User: The target is the DRBM domain of Ribonuclease 3 from Geobacter metallireducens: DFKTEFQEMVQTRFGTAPTYELIATDGPPHDRRFTVIAMVAGKRMGEGAGRSKKEAEQAAARQVLARFAA

The starting antibody Fv, with heavy (H:) and light (L:) chains each numbered sequentially, is: VH: EVQLVESGGALVQPGRSLRLSCAASGFRVLYAQMHWVRQAPGKGLEWVSGIISITGVTGYADSVKGRFTISRDNAKNSLYLQVNSLRAEDTALYYCVKVSSKKTGRRRSPEYFEYWGQGTLVTVSS VL: DIVMTQFPLSLPVTPGEPASISCRSSQSVLLLDIYDELDWYLQKPGQSPQLLIYLASNRASGVPDRFSGSGSGTDFTLKISRVEAEDVGVYYCMQSVSARTFGQGTRLEIK

Model: All structures and binding effects here are computed predictions, not experimental findings.

User: Is predicted binding preserved, improved, or reduced following H:S109A/L:S98A?

Model: Preserved. In CDR-H3, H:Ala109 keeps serine's hydrogen bond to target Thr12, which runs backbone to backbone and needs no hydroxyl. In CDR-L3, L:Ser98 has no steady contact, and alanine only grazes target Ala70. The parent sequence stays.

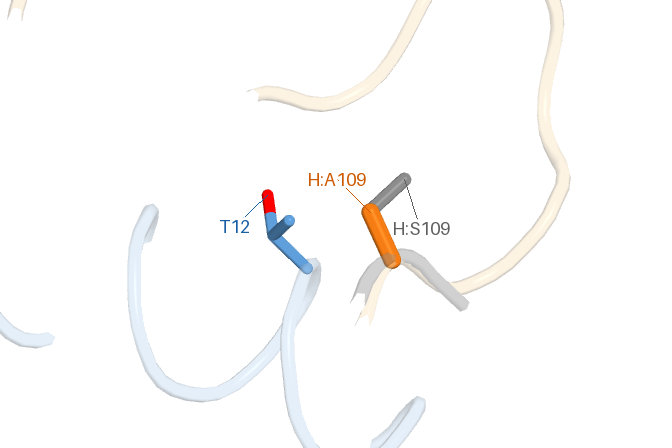
H:S109A beside Thr12, with the old side chain gray, the new one orange and the target blue. In every panel, a dashed line is a polar contact in that particular model; a bond that most other predictions lack is treated as absent in the text.

User: Is the target predicted to be bound less tightly after H:E111L/L:I34G?

Model: Yes, far less tightly, and no reliable pose emerges. H:Glu111 in CDR-H3 forms a salt bridge with target Arg13, which leucine cannot do. L:Ile34 only brushes target Ala41, but glycine there may loosen CDR-L1. Either edit could be responsible.

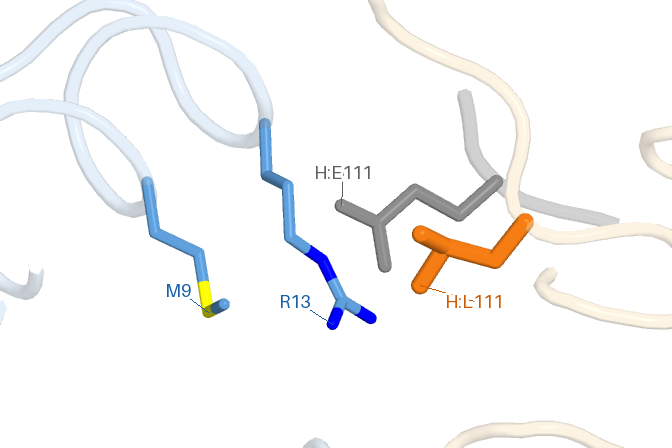
H:E111L with target Met9 and Arg13.

User: In the model, will H:Q33V/L:R100S let the binder engage the target more strongly?

Model: No, much less strongly, with no dependable placement. L:Arg100 in CDR-L3 hydrogen-bonds to the backbone of target Phe68 and Ala70, and serine is probably too short to replace it. H:Gln33 in CDR-H1 lies lightly against target Met9 and Phe68, so its replacement may also matter.

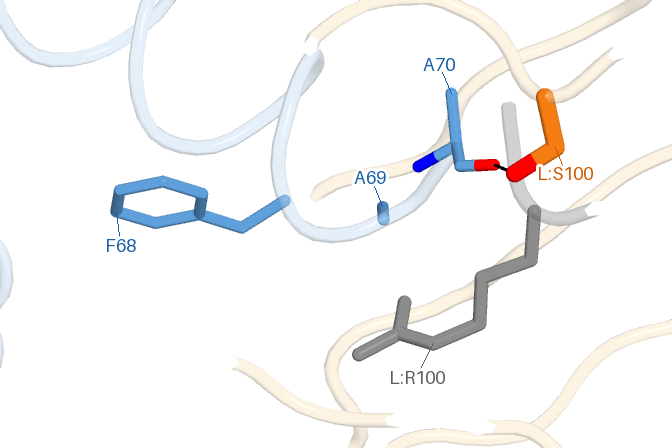
L:R100S with target Phe68, Ala69 and Ala70.

User: Report the expected binding outcome of H:R107G/L:A99P relative to the parent sequence.

Model: Likely much improved, and this mutant becomes the parent sequence. In CDR-L3, L:Pro99 packs against target Ala70, which alanine only grazes, and L:Ser98 gains a hydrogen bond to the backbone of target Arg67. Proline may hold the loop in a suitable shape. H:Gly107 gives up only a faint touch on target Thr12, though its share of the gain is unknown.

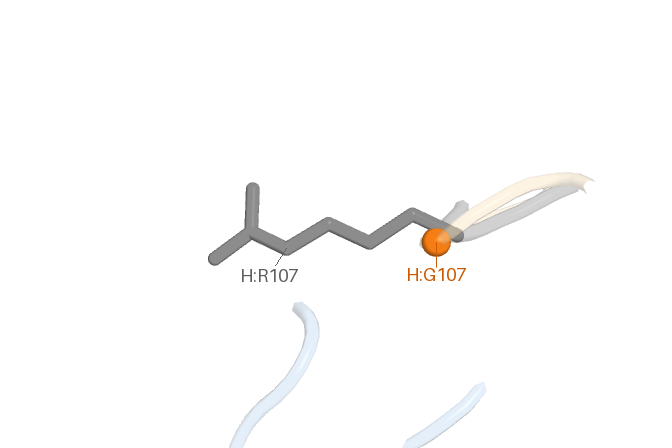
H:R107G, with no target residue close enough to draw.

User: Is H:T55I/L:D33N a stronger or weaker predicted binder than the parent sequence?

Model: Weaker. In CDR-H2, H:Ile55 packs against target Asp1, Phe2 and Glu5, but threonine's hydrogen bonds to Glu5 disappear, as do those from H:Ser53 and H:Ile54. In CDR-L1, neutral L:Asn33 loses the salt bridge to target Lys43. The two costs cannot be separated here.

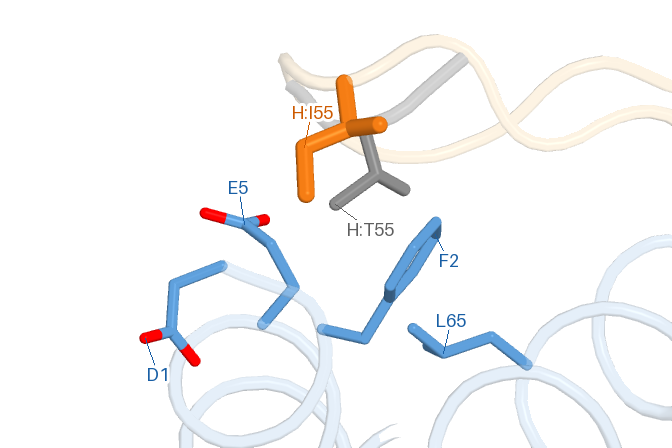
H:T55I with target Asp1, Phe2, Glu5 and Leu65.

User: Does H:Q33F/L:S98A preserve, improve, or reduce modelled binding?

Model: It reduces it greatly. H:Phe33 packs against target Met9, but L:Ala98 loses the hydrogen bond to the Arg67 backbone. The same alanine edit appears harmless earlier, when serine has no such bond, so its cost may depend on the loop's shape. The bulky phenylalanine may also contribute.

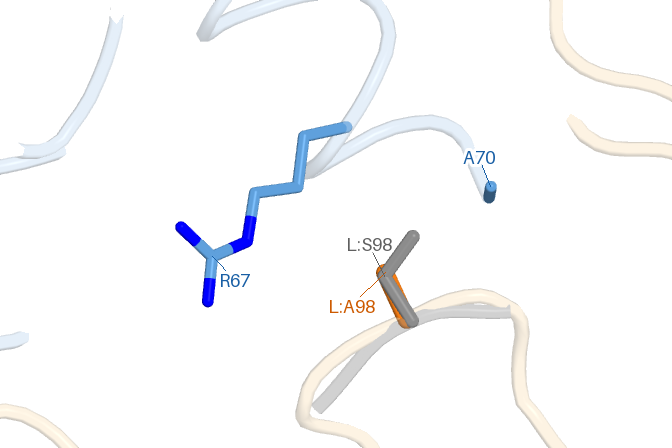
L:S98A with target Arg67 and Ala70.

User: Should we expect the target to be bound less tightly after H:G59L/L:L32Y?

Model: Yes, far less tightly, without a trustworthy pose. L:Leu32 in CDR-L1 nestles among target Phe14, Val40, Lys43 and Met45, where tyrosine may be too large. Leucine could likewise crowd the spot where H:Gly59 of CDR-H2 approaches target Ala69.

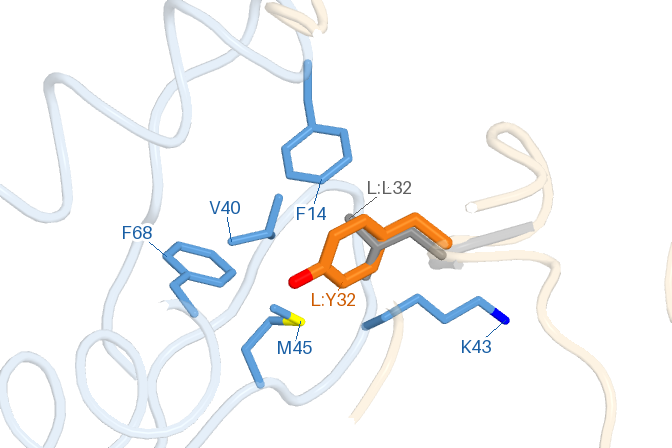
L:L32Y laid onto the parent sequence's pose, with target Phe14, Val40, Lys43, Met45 and Phe68.

User: Is H:T55Y/L:P99A predicted to engage the target more strongly?

Model: No, much less strongly, and the complex cannot be placed reliably. Tyrosine puts a large ring where H:Thr55 fits against target Phe2 and Glu5, while alanine removes the proline that rests on Ala70. Both are plausible costs.

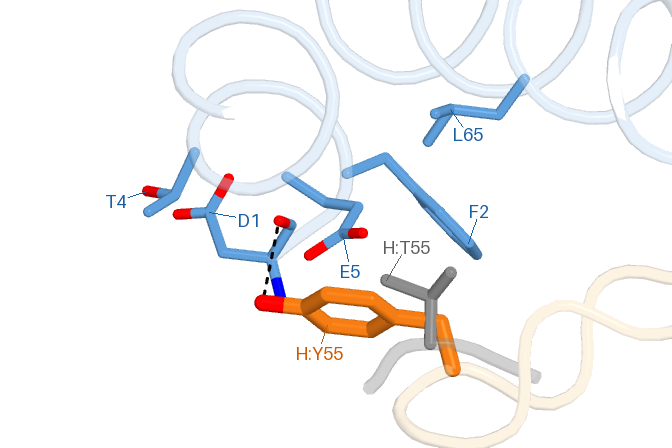
H:T55Y with target Asp1, Phe2, Thr4, Glu5 and Leu65.

User: Report the expected outcome of H:I54K/H:T55I relative to the parent sequence.

Model: Likely improved, and both edits carry forward. H:Ile55 trades hydrogen bonds to target Glu5 for packing that extends from Phe2 and Glu5 to Leu65. H:Lys54 only skims Glu5 and Glu8, where isoleucine packs and hydrogen-bonds to Glu5, but its positive charge may suit these acidic residues. The earlier setback with H:Ile55 could therefore reflect L:D33N or the absence of this lysine.

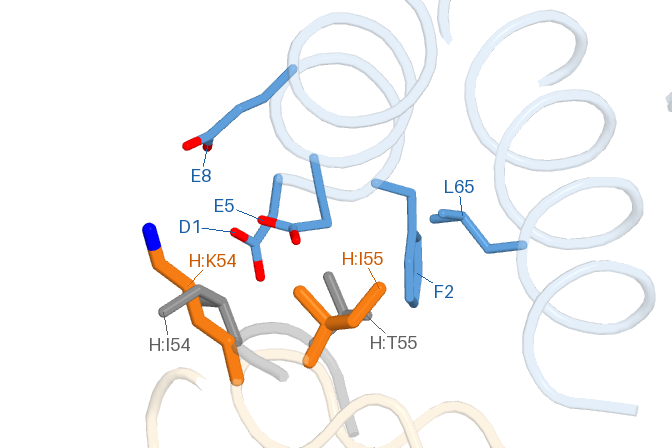
H:T55I and H:I54K with target Asp1, Phe2, Glu5, Glu8 and Leu65.

User: Is H:Q33F/L:D33N computed to be a stronger or weaker binder than the parent sequence?

Model: Weaker. H:Phe33 again packs against target Met9, but H:Ile52 loses its own contact there. L:Asn33 again gives up the Lys43 salt bridge. A new bridge between H:Lys54 and target Glu5 apparently does not compensate.

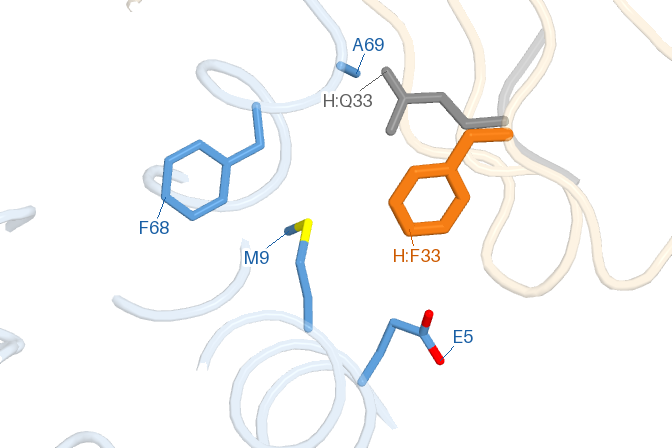
H:Q33F with target Glu5, Met9, Phe68 and Ala69.

User: Is predicted binding preserved, improved, or reduced following H:I55V/H:S109L?

Model: Reduced. The shorter H:Val55 keeps target Phe2 and Glu5 but no longer reaches Leu65. H:Leu109 retains the backbone bond to Thr12 and adds packing there, which makes valine the likelier cause.

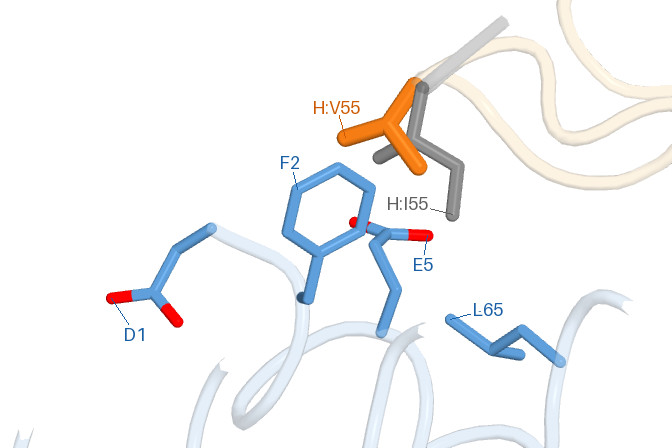
H:I55V with target Asp1, Phe2, Glu5 and Leu65.

User: Will the modelled target be bound less tightly after H:K54I/H:R106G?

Model: Yes, less tightly. H:Ile54 restores packing against target Glu5, and position H:106 in CDR-H3 has no steady contact with either side chain, so contacts do not explain the drop. Both edits remove positive charge, which may matter near Glu5 and Glu8.

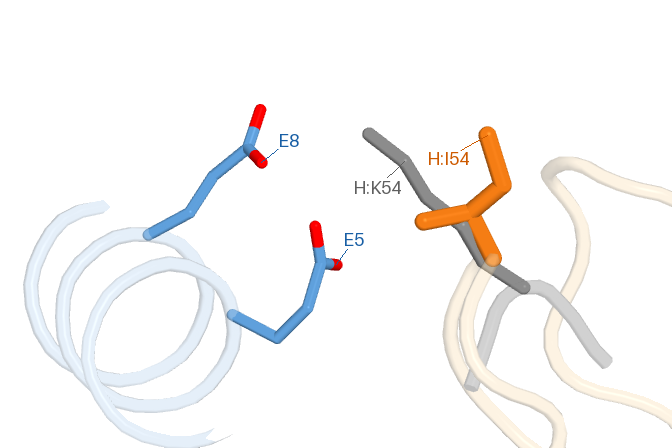
H:K54I with target Glu5 and Glu8.

User: In the model, will L:D33Y/L:P99I let the binder engage the target more strongly?

Model: No, far less strongly. L:Tyr33 lies against target Lys43 but cannot form a salt bridge. L:Ile99 only grazes Ala70, and L:Ser98 loses its hold on Arg67, consistent with proline organizing CDR-L3.

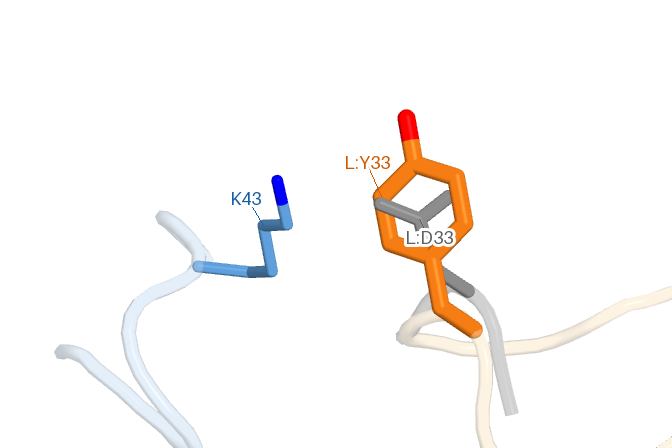
L:D33Y with target Lys43.

User: Report the expected binding outcome of H:I55L/L:P99W relative to the parent sequence.

Model: Likely severely impaired, with no credible pose. Leucine branches differently from H:Ile55 and may fit poorly against target Phe2 and Leu65. Tryptophan replaces compact, rigid L:Pro99 with a large ring system beside Ala70. Neither effect is isolated.

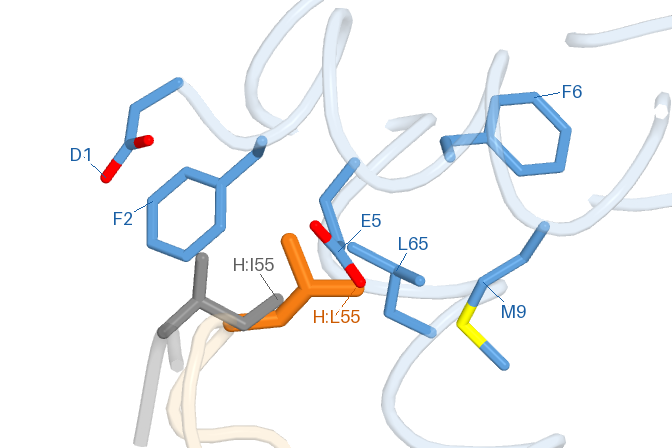
H:I55L laid onto the parent sequence's pose, with target Asp1, Phe2, Glu5, Phe6, Met9 and Leu65.

User: Is H:I55V/H:T58A a stronger or weaker predicted binder than the parent sequence?

Model: Weaker. H:Val55 again falls short of target Leu65, while H:Ala58 in CDR-H2 brushes Ala66 and Ala69 just as threonine does. The repeat suggests that isoleucine's extra carbon matters.

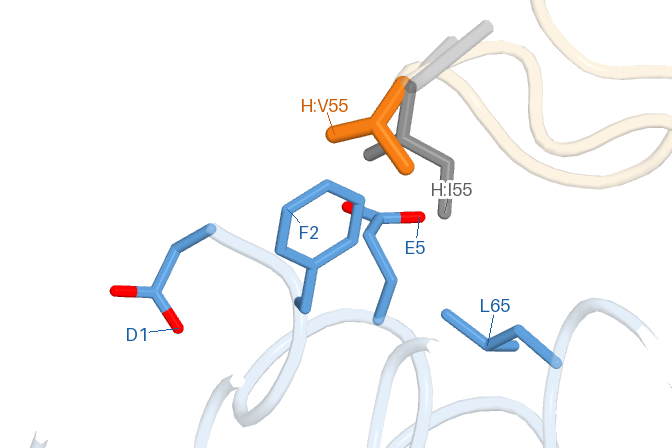
H:I55V with target Asp1, Phe2, Glu5 and Leu65.

User: Does H:E111Y/L:Y35F preserve, improve, or reduce computed binding?

Model: It improves it, giving a new parent sequence. H:Tyr111 gives up the Arg13 salt bridge but spreads across target Met9, Thr12 and Arg13. That bridge thus seems dispensable when a broad ring takes its place, something the earlier leucine could not offer. In CDR-L1, L:Phe35 loses a hydrogen bond to the backbone of target Phe14 but keeps its packing. The credit belongs to the pair.

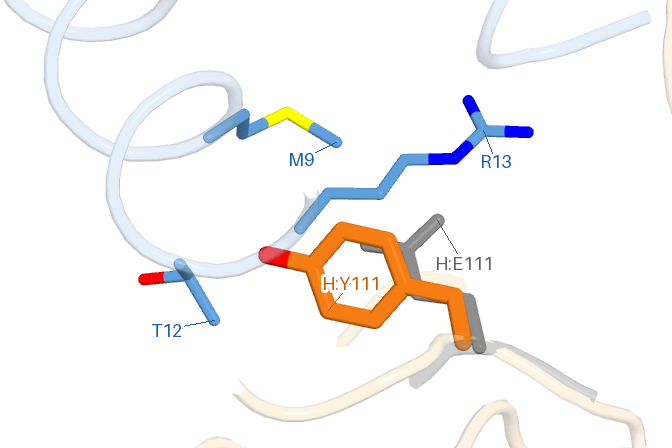
H:E111Y with target Met9, Thr12 and Arg13.

User: Is the target predicted to be bound less tightly after H:V57G/L:L31W?

Model: Yes, far less tightly. In CDR-H2, H:Gly57 loses valine's packing against target Phe2, Leu65 and Ala66, and H:Ile55 slips off Leu65. In CDR-L1, L:Trp31 reaches beyond Phe14 to Met45 and Phe68, but this either fails to compensate or itself shifts the binder. The parent sequence stays.

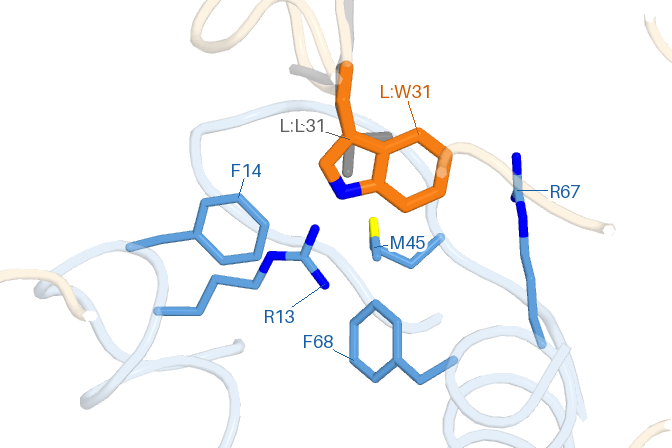
L:L31W with target Arg13, Phe14, Met45, Arg67 and Phe68.

User: Which design is best overall, and what does this target want?

Model: The best carries H:I54K/H:T55I/H:R107G/H:E111Y/L:Y35F/L:A99P and is predicted to bind far better than the start, with a confidently modelled interface: VH: EVQLVESGGALVQPGRSLRLSCAASGFRVLYAQMHWVRQAPGKGLEWVSGIISKIGVTGYADSVKGRFTISRDNAKNSLYLQVNSLRAEDTALYYCVKVSSKKTGRGRSPYYFEYWGQGTLVTVSS VL: DIVMTQFPLSLPVTPGEPASISCRSSQSVLLLDIFDELDWYLQKPGQSPQLLIYLASNRASGVPDRFSGSGSGTDFTLKISRVEAEDVGVYYCMQSVSPRTFGQGTRLEIK

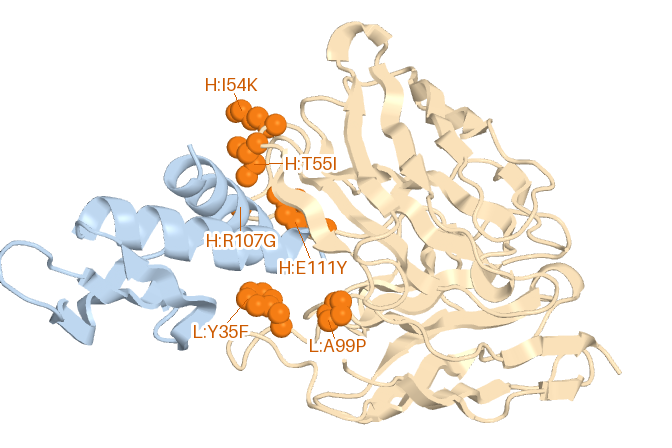
The final complex, with the target pale blue, the binder pale orange and changed side chains as orange spheres.

The predictions favor closely fitted hydrophobic side chains against the target's helices: H:Ile52, H:Ile55 and H:Val57 around Phe2 and Leu65, and aromatic H:Tyr111 across Met9, Thr12 and Arg13. Around target Phe14 they favor L:Leu31, L:Leu32 and L:Phe35.

Charges should complement the target, with L:Asp33 at Lys43, L:Glu37 at Arg13 and, more tentatively, H:Lys54 near Glu5 and Glu8. The target's C-terminal end suits L:Ser98 and L:Arg100 as backbone hydrogen-bond partners, with rigid L:Pro99 between them.

Although paired edits leave individual blame uncertain, the predictions argue against replacing L:Pro99, neutralizing L:Asp33, shrinking H:Ile55 or H:Val57, and placing large rings at H:33, H:55, L:31 or L:32.